# Shaping a nanobody interface with a DsrH family protein

The target is a DsrH family protein from *Cycloclasticus*.

Target sequence: MLYIVNKRTEALDSCIERVMSNDVVLLIEEAVLATVITKPPSILSKPIDQVQIYALSPDMKARGIDVNRCYEHIRYVDYAGFVELVENNNPVRSCC

Starting nanobody, numbered sequentially along the chain: QVKLQESGGGLVQPGESLTLSCAVSVRLDEIFLNGWYRQAPGKQREMVASIRGNDGTDYLDSVKGRFTVSRDNTKNTVKLQMNSLKPEDTAIYYCNAVTMGGDEVSAYWGQGTQVTVSS

Computed backbone of the complex, before any changes:
């Protein structure tokens, strides 16, 4: 399953608590801020076993986020990669 | 379901222009992302242009400055203006739409339209 998250707060936490093996998470819009290394650490500070975490690169760039400041296990996609994730990871859900 | 129908393909000479149109069966404000893709024989499908609900656009590097994607909300159409066409632009061009309403996200494709630029 693909989970698309657009908010950094309770929606992200709720989504992460529900993910299962081989699920994929895609962070878009405000949610991409959770990729940044912070104190205290975000819920994404540790990898989730058998779960891929992606962030949408245009949303990272729009917020001036340098990937060198982000957790190492985060992967990145452009809009073409976004569509590919939607097609290949049925069903797809929004976490709101 | 969203239905997409491309039109405007054809055979042209190098340096000429074509305008592709994609008729969308729902209001464009229900679409999160529209994309134009192309696929040449024996090659992988590639996104050449995208346009979002906020009218932000992105282009494949090899078409930047030559191709322009736009939306006409009154006609529910997405257009691709293709200028300075080259033989390497020869492909089937597909319209794509992604919806993101409520809890559900879906991708939809048109049937494709052939663009041939003679060598």
């Amino acid at each position: 399953m693909l989970y698309i998250v657009n908010k950094r707060t309770e929606a992200l936490d709720s989504c992460i608590e529900r993910v299962m093996s081989n699920d994929v998470v895609l962070l878009i819009e405000e949610a991409v801020l959770a990729t940044v290394i912070t104190k205290p650490p975000s819920i994404l500070s540790k990898p989730i076993d058998q779960v891929q975490i992606y962030a949408l690169s245009p949303d990272m760039k729009a917020r001036g986020i340098d990937v060198n400041r982000c957790y190492e296990h985060i992967r990145y996609v452009d809009y073409a990669g976004f569509v590919e994730l939607v097609e290949n990871n049925n069903p797809v859900r929004s976490c709101c | 379901q969203v239905k997409l129908q491309e039109s405007g393909g054809g055979l042209v000479q190098p340096g000429e222009s074509l305008t592709l149109s994609c008729a969308v069966s729902v209001r464009l404000d229900e679409i999160f992302l529209n994309g134009w893709y192309r696929q040449a024989p024996g090659k992988q499908r590639e996104m050449v242009a995208s346009i979002r609900g906020n009218d932000g656009t992105d282009y494949l590097d090899s078409v930047k400055g030559r191709f322009t994607v736009s939306r006409d909300n009154t006609k529910n159409t997405v257009k691709l203006q293709m200028n300075s066409l080259k033989p390497e632009d020869t492909a089937i061009y597909y319209c794509n739409a992604v919806t993101m309403g409520g809890d559900e996200v879906s991708a939809y494709w048109g049937q494709g339209t052939q663009v041939t630029v003679s060598s």

All structures here are computer-generated, and their binding effects are predicted rather than measured.

## CDR2 and target Tyr79

In simulations of the complex, the Arg52Lys variant binds about as favorably as the running best, here the starting nanobody. Binder Arg52 lies against target Tyr79 and hydrogen-bonds to it. Lysine keeps the packing but exchanges the hydrogen bond for salt bridges to target Glu29 and Asp59, apparently an even trade. Arg52 stays.

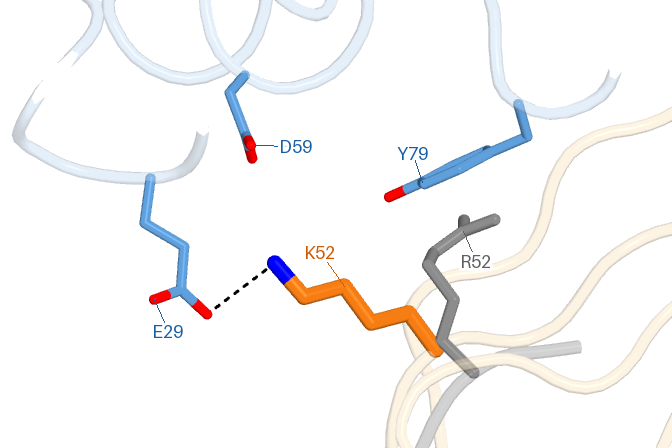
Arg52Lys beside target Glu29, Asp59 and Tyr79, with the old side chain gray, the new one orange and target residues blue. In every panel, a dashed line is a polar contact in that particular model; the description keeps to bonds found in a majority of the models.

If we introduce Asp58Ala, we see tighter predicted binding. Either side chain only grazes target Tyr79, but binder Arg52 now forms salt bridges with target Glu29 and Asp59. Removing a nearby negative charge may free the arginine to pair across the interface. This variant becomes the running best.

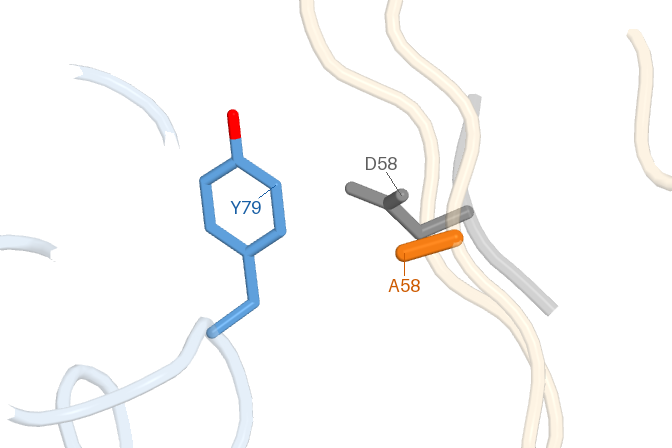
Asp58Ala beside target Tyr79.

## CDR3 along the target strand

The Asp103Glu variant is expected to associate with the target about as readily as the running best. There, Asp103 skims target Val92, Arg93 and Ser94, whereas glutamate makes a backbone-to-backbone hydrogen bond with Ser94. That bond needs no particular side chain, and aspartate makes it in the starting design too. Asp103 stays.

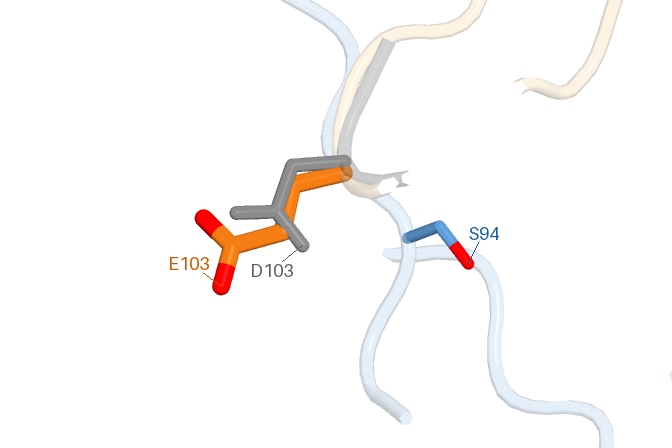
Asp103Glu beside target Ser94.

The Gly102Ser variant, set against the running best, is a roughly equivalent binder in the model. Both residues make only glancing contact with target Ser94, so the added hydroxyl seems to find no useful partner. Gly102 is retained.

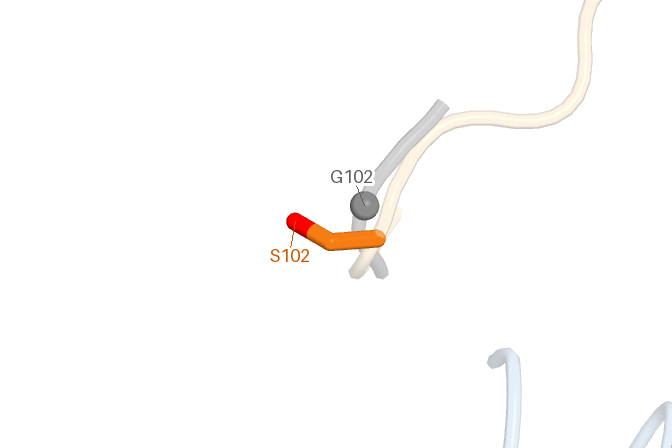
Gly102Ser, with no target residue near enough to be drawn.

## Around target Tyr79, Phe82 and Val83

In simulations, Phe32Tyr/Leu33Ile/Asn96Lys/Ala107Ile binds far less favorably than the running best. Beforehand, CDR1 residues Phe32 and Leu33 together cover target Ile28, Tyr79 and Phe82, while in CDR3, Asn96 brushes target Val83 and Ala107 brushes Val86 and Glu87. The variant cannot be placed reliably on the target. Added polarity near a hydrophobic surface may contribute, but no single mutation can be blamed. All four are dropped.

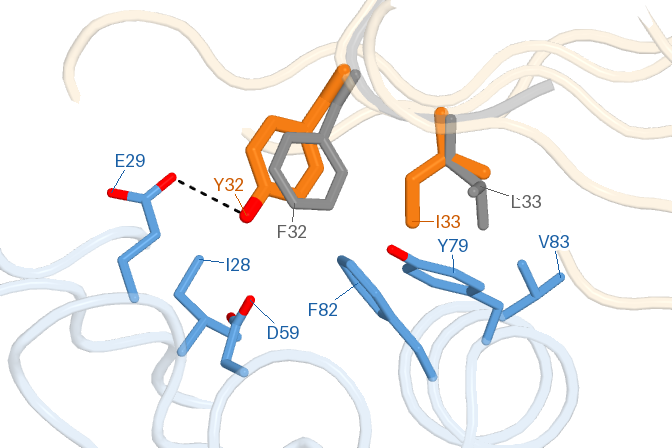
Phe32Tyr/Leu33Ile near target Ile28, Tyr79, Phe82 and Val83.

Introducing Leu33Met gives looser predicted binding. Methionine rests against target Tyr79 and Phe82 just as leucine does, so the contacts do not explain the loss. Perhaps branched leucine fits these rings better than a longer, more flexible chain. Leu33 stays.

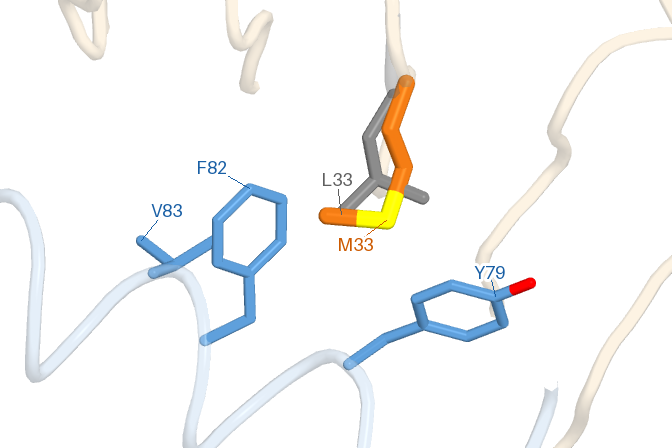
Leu33Met beside target Tyr79, Phe82 and Val83.

The Ser50Gly/Asn96Gln/Val98Asp/Ser106Thr variant is predicted to associate far less readily than the running best. Binder Ser50 and Val98 originally sit against target Tyr79 and Phe82, respectively, while Asn96 and Ser106 lightly touch Val83 and Val86. No dependable binding geometry emerges afterward. Placing a charged aspartate against Phe82 is a plausible cause, though it is not tested alone. The set is discarded.

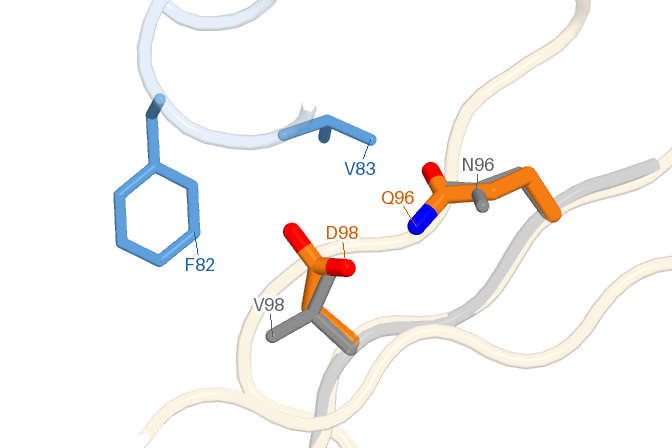
Val98Asp/Asn96Gln near target Phe82 and Val83, with the variant overlaid on the earlier design's pose.

Set against the running best, Leu33Asp is a far weaker predicted binder. Leucine's packing against target Tyr79 and Phe82 gives way to a complex too uncertain to interpret. Aspartate is similar to leucine in shape, but its carboxylate is costly to strip of water, which suggests that this site needs a nonpolar partner. Leucine is kept.

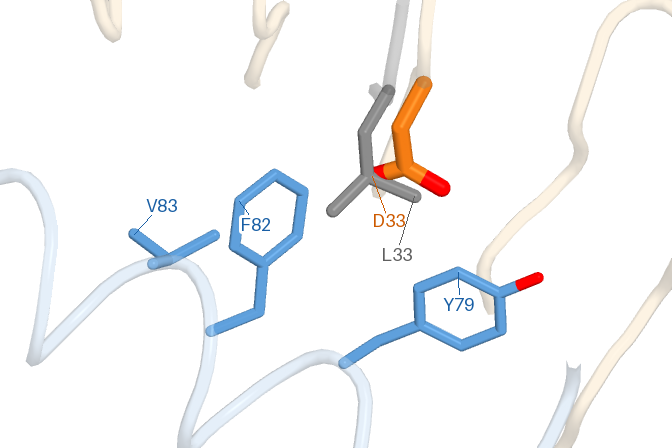
Leu33Asp near target Tyr79, Phe82 and Val83.

In simulations, Asn96Ser binds about as favorably as the running best. Asparagine only just reaches target Val83, and the shorter serine has no persistent target contact. That marginal touch apparently contributes little. Asn96 remains.

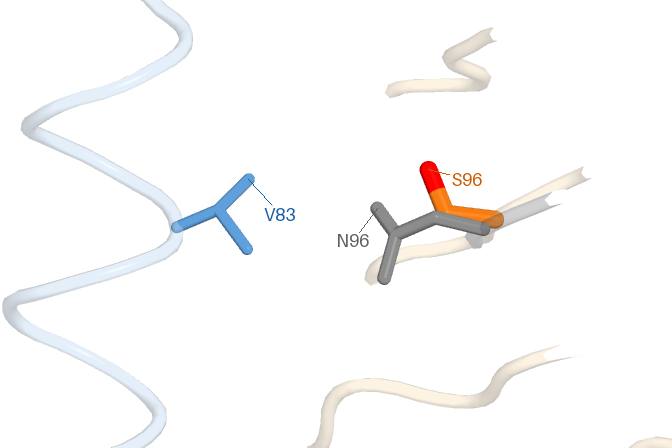
Asn96Ser near target Val83.

If we introduce Leu33Phe/Ser50Asn/Arg52Ser/Asp103Asn, modelled binding loosens. Phe33 keeps leucine's partners and adds target Val83, while positions 50 and 103 keep their contacts. Ser52, however, loses arginine's salt bridges to target Glu29 and Asp59, along with its hydrogen bond and close packing with Tyr79.

Elsewhere, binder Phe32 reaches target Glu29 and Trp109 reaches Val83, but binder Met47 leaves Tyr79 and Met100 leaves Ile4 and Phe82. The losses seem to outweigh the gains, although the mutations' effects cannot be separated. None is kept.

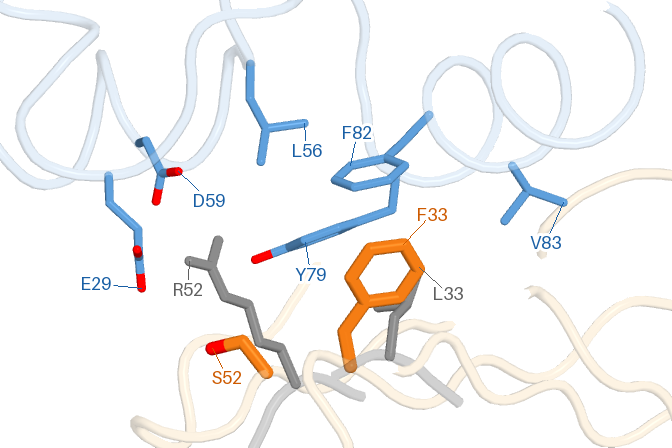
Leu33Phe/Arg52Ser near target Glu29, Asp59, Tyr79, Phe82 and Val83.

## The loops surrounding target Tyr79

The Gly56Asp variant is expected to associate more readily than the running best. Glycine at this CDR2 position makes no lasting target contact, whereas aspartate both leans on target Tyr79 and hydrogen-bonds to it. Tyrosine offers a ring and a hydroxyl, and engaging it in two ways probably explains the gain. Asp56 joins Ala58 in the running best.

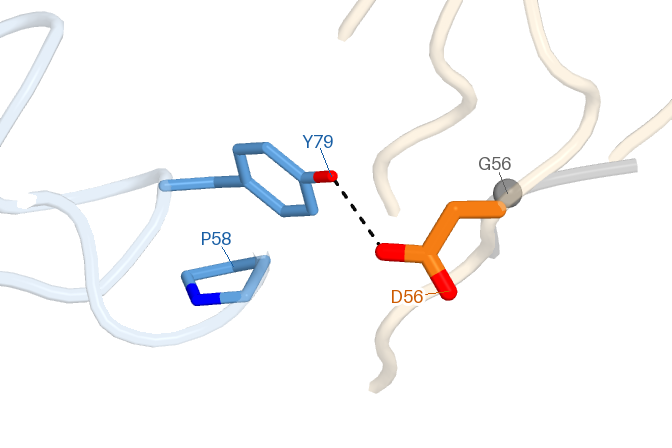
Gly56Asp beside target Pro58 and Tyr79.

The Phe32Trp/Leu33Ile/Asp56Ser/Val98Ser variant, set against the running best, is computed to be a far weaker binder. The replaced residues supply packing against target Ile28, Tyr79 and Phe82, plus Asp56's hydrogen bond. The variant has no trustworthy docked arrangement. Reshaping so much of the surface at once may spoil the fit, and the set is dropped.

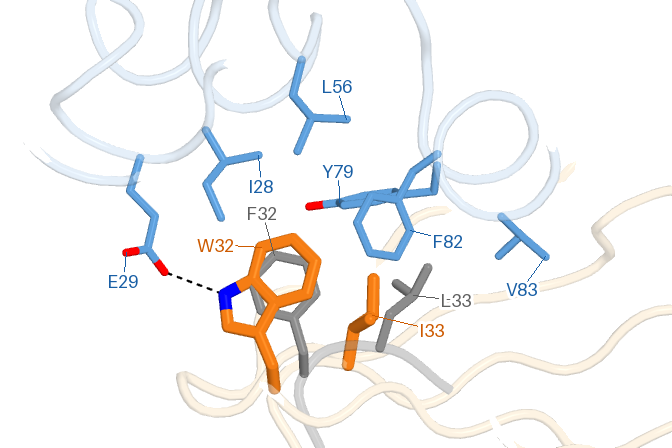
Phe32Trp/Leu33Ile near target Ile28, Tyr79, Phe82 and Val83.

In simulations, Phe32Ser/Ser50Gly/Asp56Arg/Asp103Lys binds far less favorably than the running best. Ser32 loses target Ile28 and scarcely reaches Phe82, while Gly50 only grazes Tyr79. Arg56 abandons Tyr79 for target Ala62, and Lys103 lacks the backbone bond to target Ser94 that Asp103 makes in the running best.

Binder Arg52 also loses its hydrogen bond to Tyr79, and Met100 comes away from Ile28 and Phe82, although Asn96 settles against Val83. This broad erosion probably accounts for the result, and nothing is carried forward.

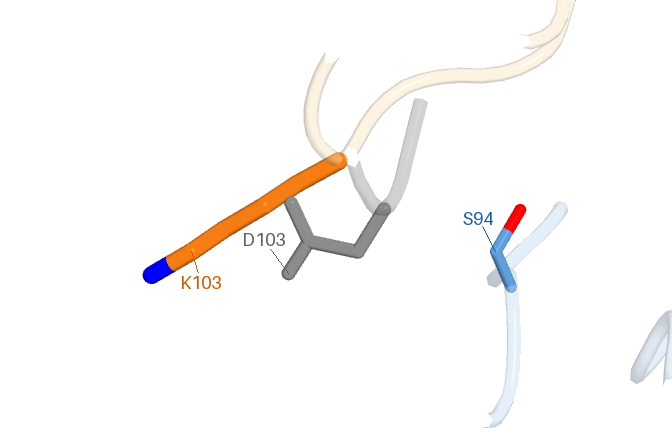
Asp103Lys beside target Ser94.

Introducing Leu33Pro gives much looser predicted binding. Proline still meets target Tyr79 and Phe82, but its surroundings rearrange. Tyr79 loses its hydrogen bond with binder Arg52 and its packing with Met47 and Asp56. Binder Phe32, Tyr37 and Asn96 gain contacts with target Tyr79, Ala80 and Val83, respectively. Proline's constrained backbone may shift how the nanobody sits. Leu33 stays.

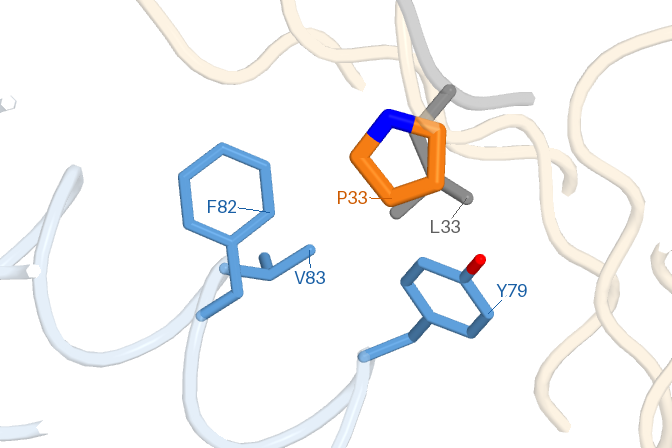
Leu33Pro beside target Tyr79, Phe82 and Val83.

## CDR3 along the target helix

The Gly53Tyr/Val98Ile/Val105Thr/Ala107Leu variant is predicted to associate more readily than the running best. In CDR2, Tyr53 hydrogen-bonds to target Glu29, where glycine has no stable contact. Ile98 extends valine's contact with target Phe82 to Val83 and Val86. Thr105, similar in shape to valine, keeps target Ile4, Val86 and Val92. Leu107 lies against target Val83 and Glu87, whereas alanine only skims the helix.

Binder Tyr37 and Trp109 also close onto Val83, while Met47, Met100 and Trp109 give up packing against target Tyr79, Phe82 and Glu87, respectively. Fuller coverage of the helix and the new hydrogen bond may both help, but credit belongs to the group. All four mutations enter the running best.

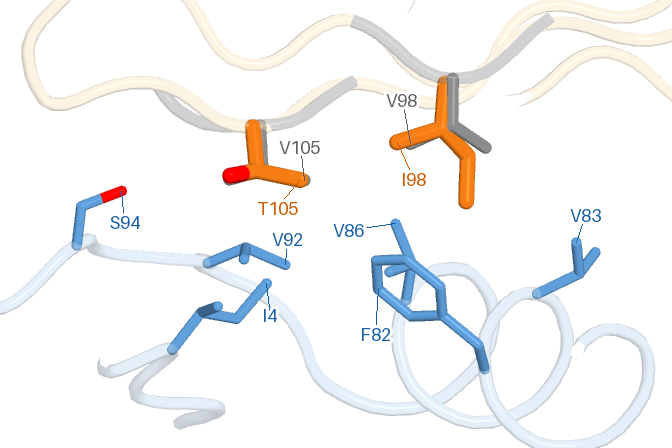
Val105Thr/Val98Ile near target Ile4, Phe82, Val83, Val86 and Val92.

Set against the running best, Leu107Phe is a weaker binder in the model. Phenylalanine keeps target Glu87 but trades Val83 for Val86. Binder Trp109 also loses Val83, and Met47 replaces Ser50 against target Tyr79. The rigid ring may be too bulky to preserve the fit around Val83. Leu107 stays.

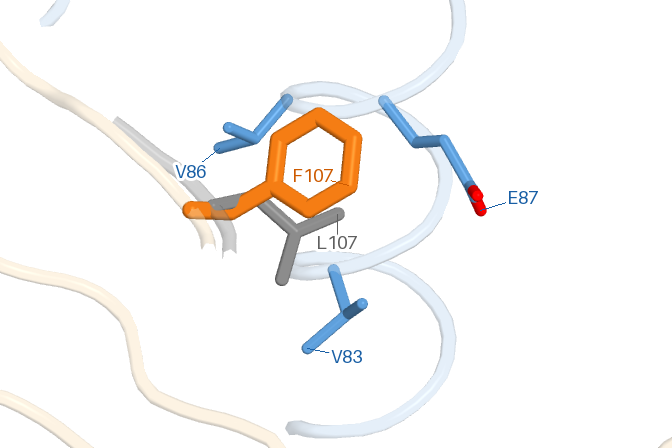
Leu107Phe beside target Val83, Val86 and Glu87.

## The whole interface

The overall best design carries Gly53Tyr/Gly56Asp/Asp58Ala/Val98Ile/Val105Thr/Ala107Leu. It is predicted to bind far better than the starting nanobody, with a confidently modelled interface.

Final sequence: QVKLQESGGGLVQPGESLTLSCAVSVRLDEIFLNGWYRQAPGKQREMVASIRYNDDTAYLDSVKGRFTVSRDNTKNTVKLQMNSLKPEDTAIYYCNAITMGGDETSLYWGQGTQVTVSS

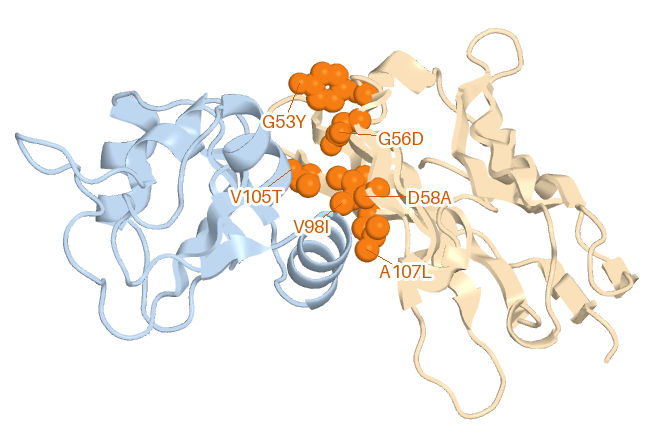
The final complex, with the target pale blue, the binder pale orange and side chains that differ from the start as orange spheres.

The predictions favor a nonpolar center, with binder Phe32 and Leu33 covering target Ile28, Tyr79 and Phe82, and Met100 meeting Ile4 and Ile28. Ile98 and Leu107 extend this surface along the helix, though they are supported only together with Tyr53 and Thr105.

Around that center, they favor matched polar partners: a positive side chain at binder position 52 for target Glu29 and Asp59, alanine over aspartate at 58, and Asp56 for target Tyr79. Framework Arg45 and Trp109 hold target Glu87, while the backbone at binder position 103 pairs with Ser94. The modest changes tried alone at 96, 102 and 103 make little predicted difference.

The predictions argue against methionine, and especially aspartate or proline, at binder position 33, and against phenylalanine in place of Leu107. They also disfavor combinations that remove the charge at 52 or put small polar residues at 32 or 98, facing target Phe82.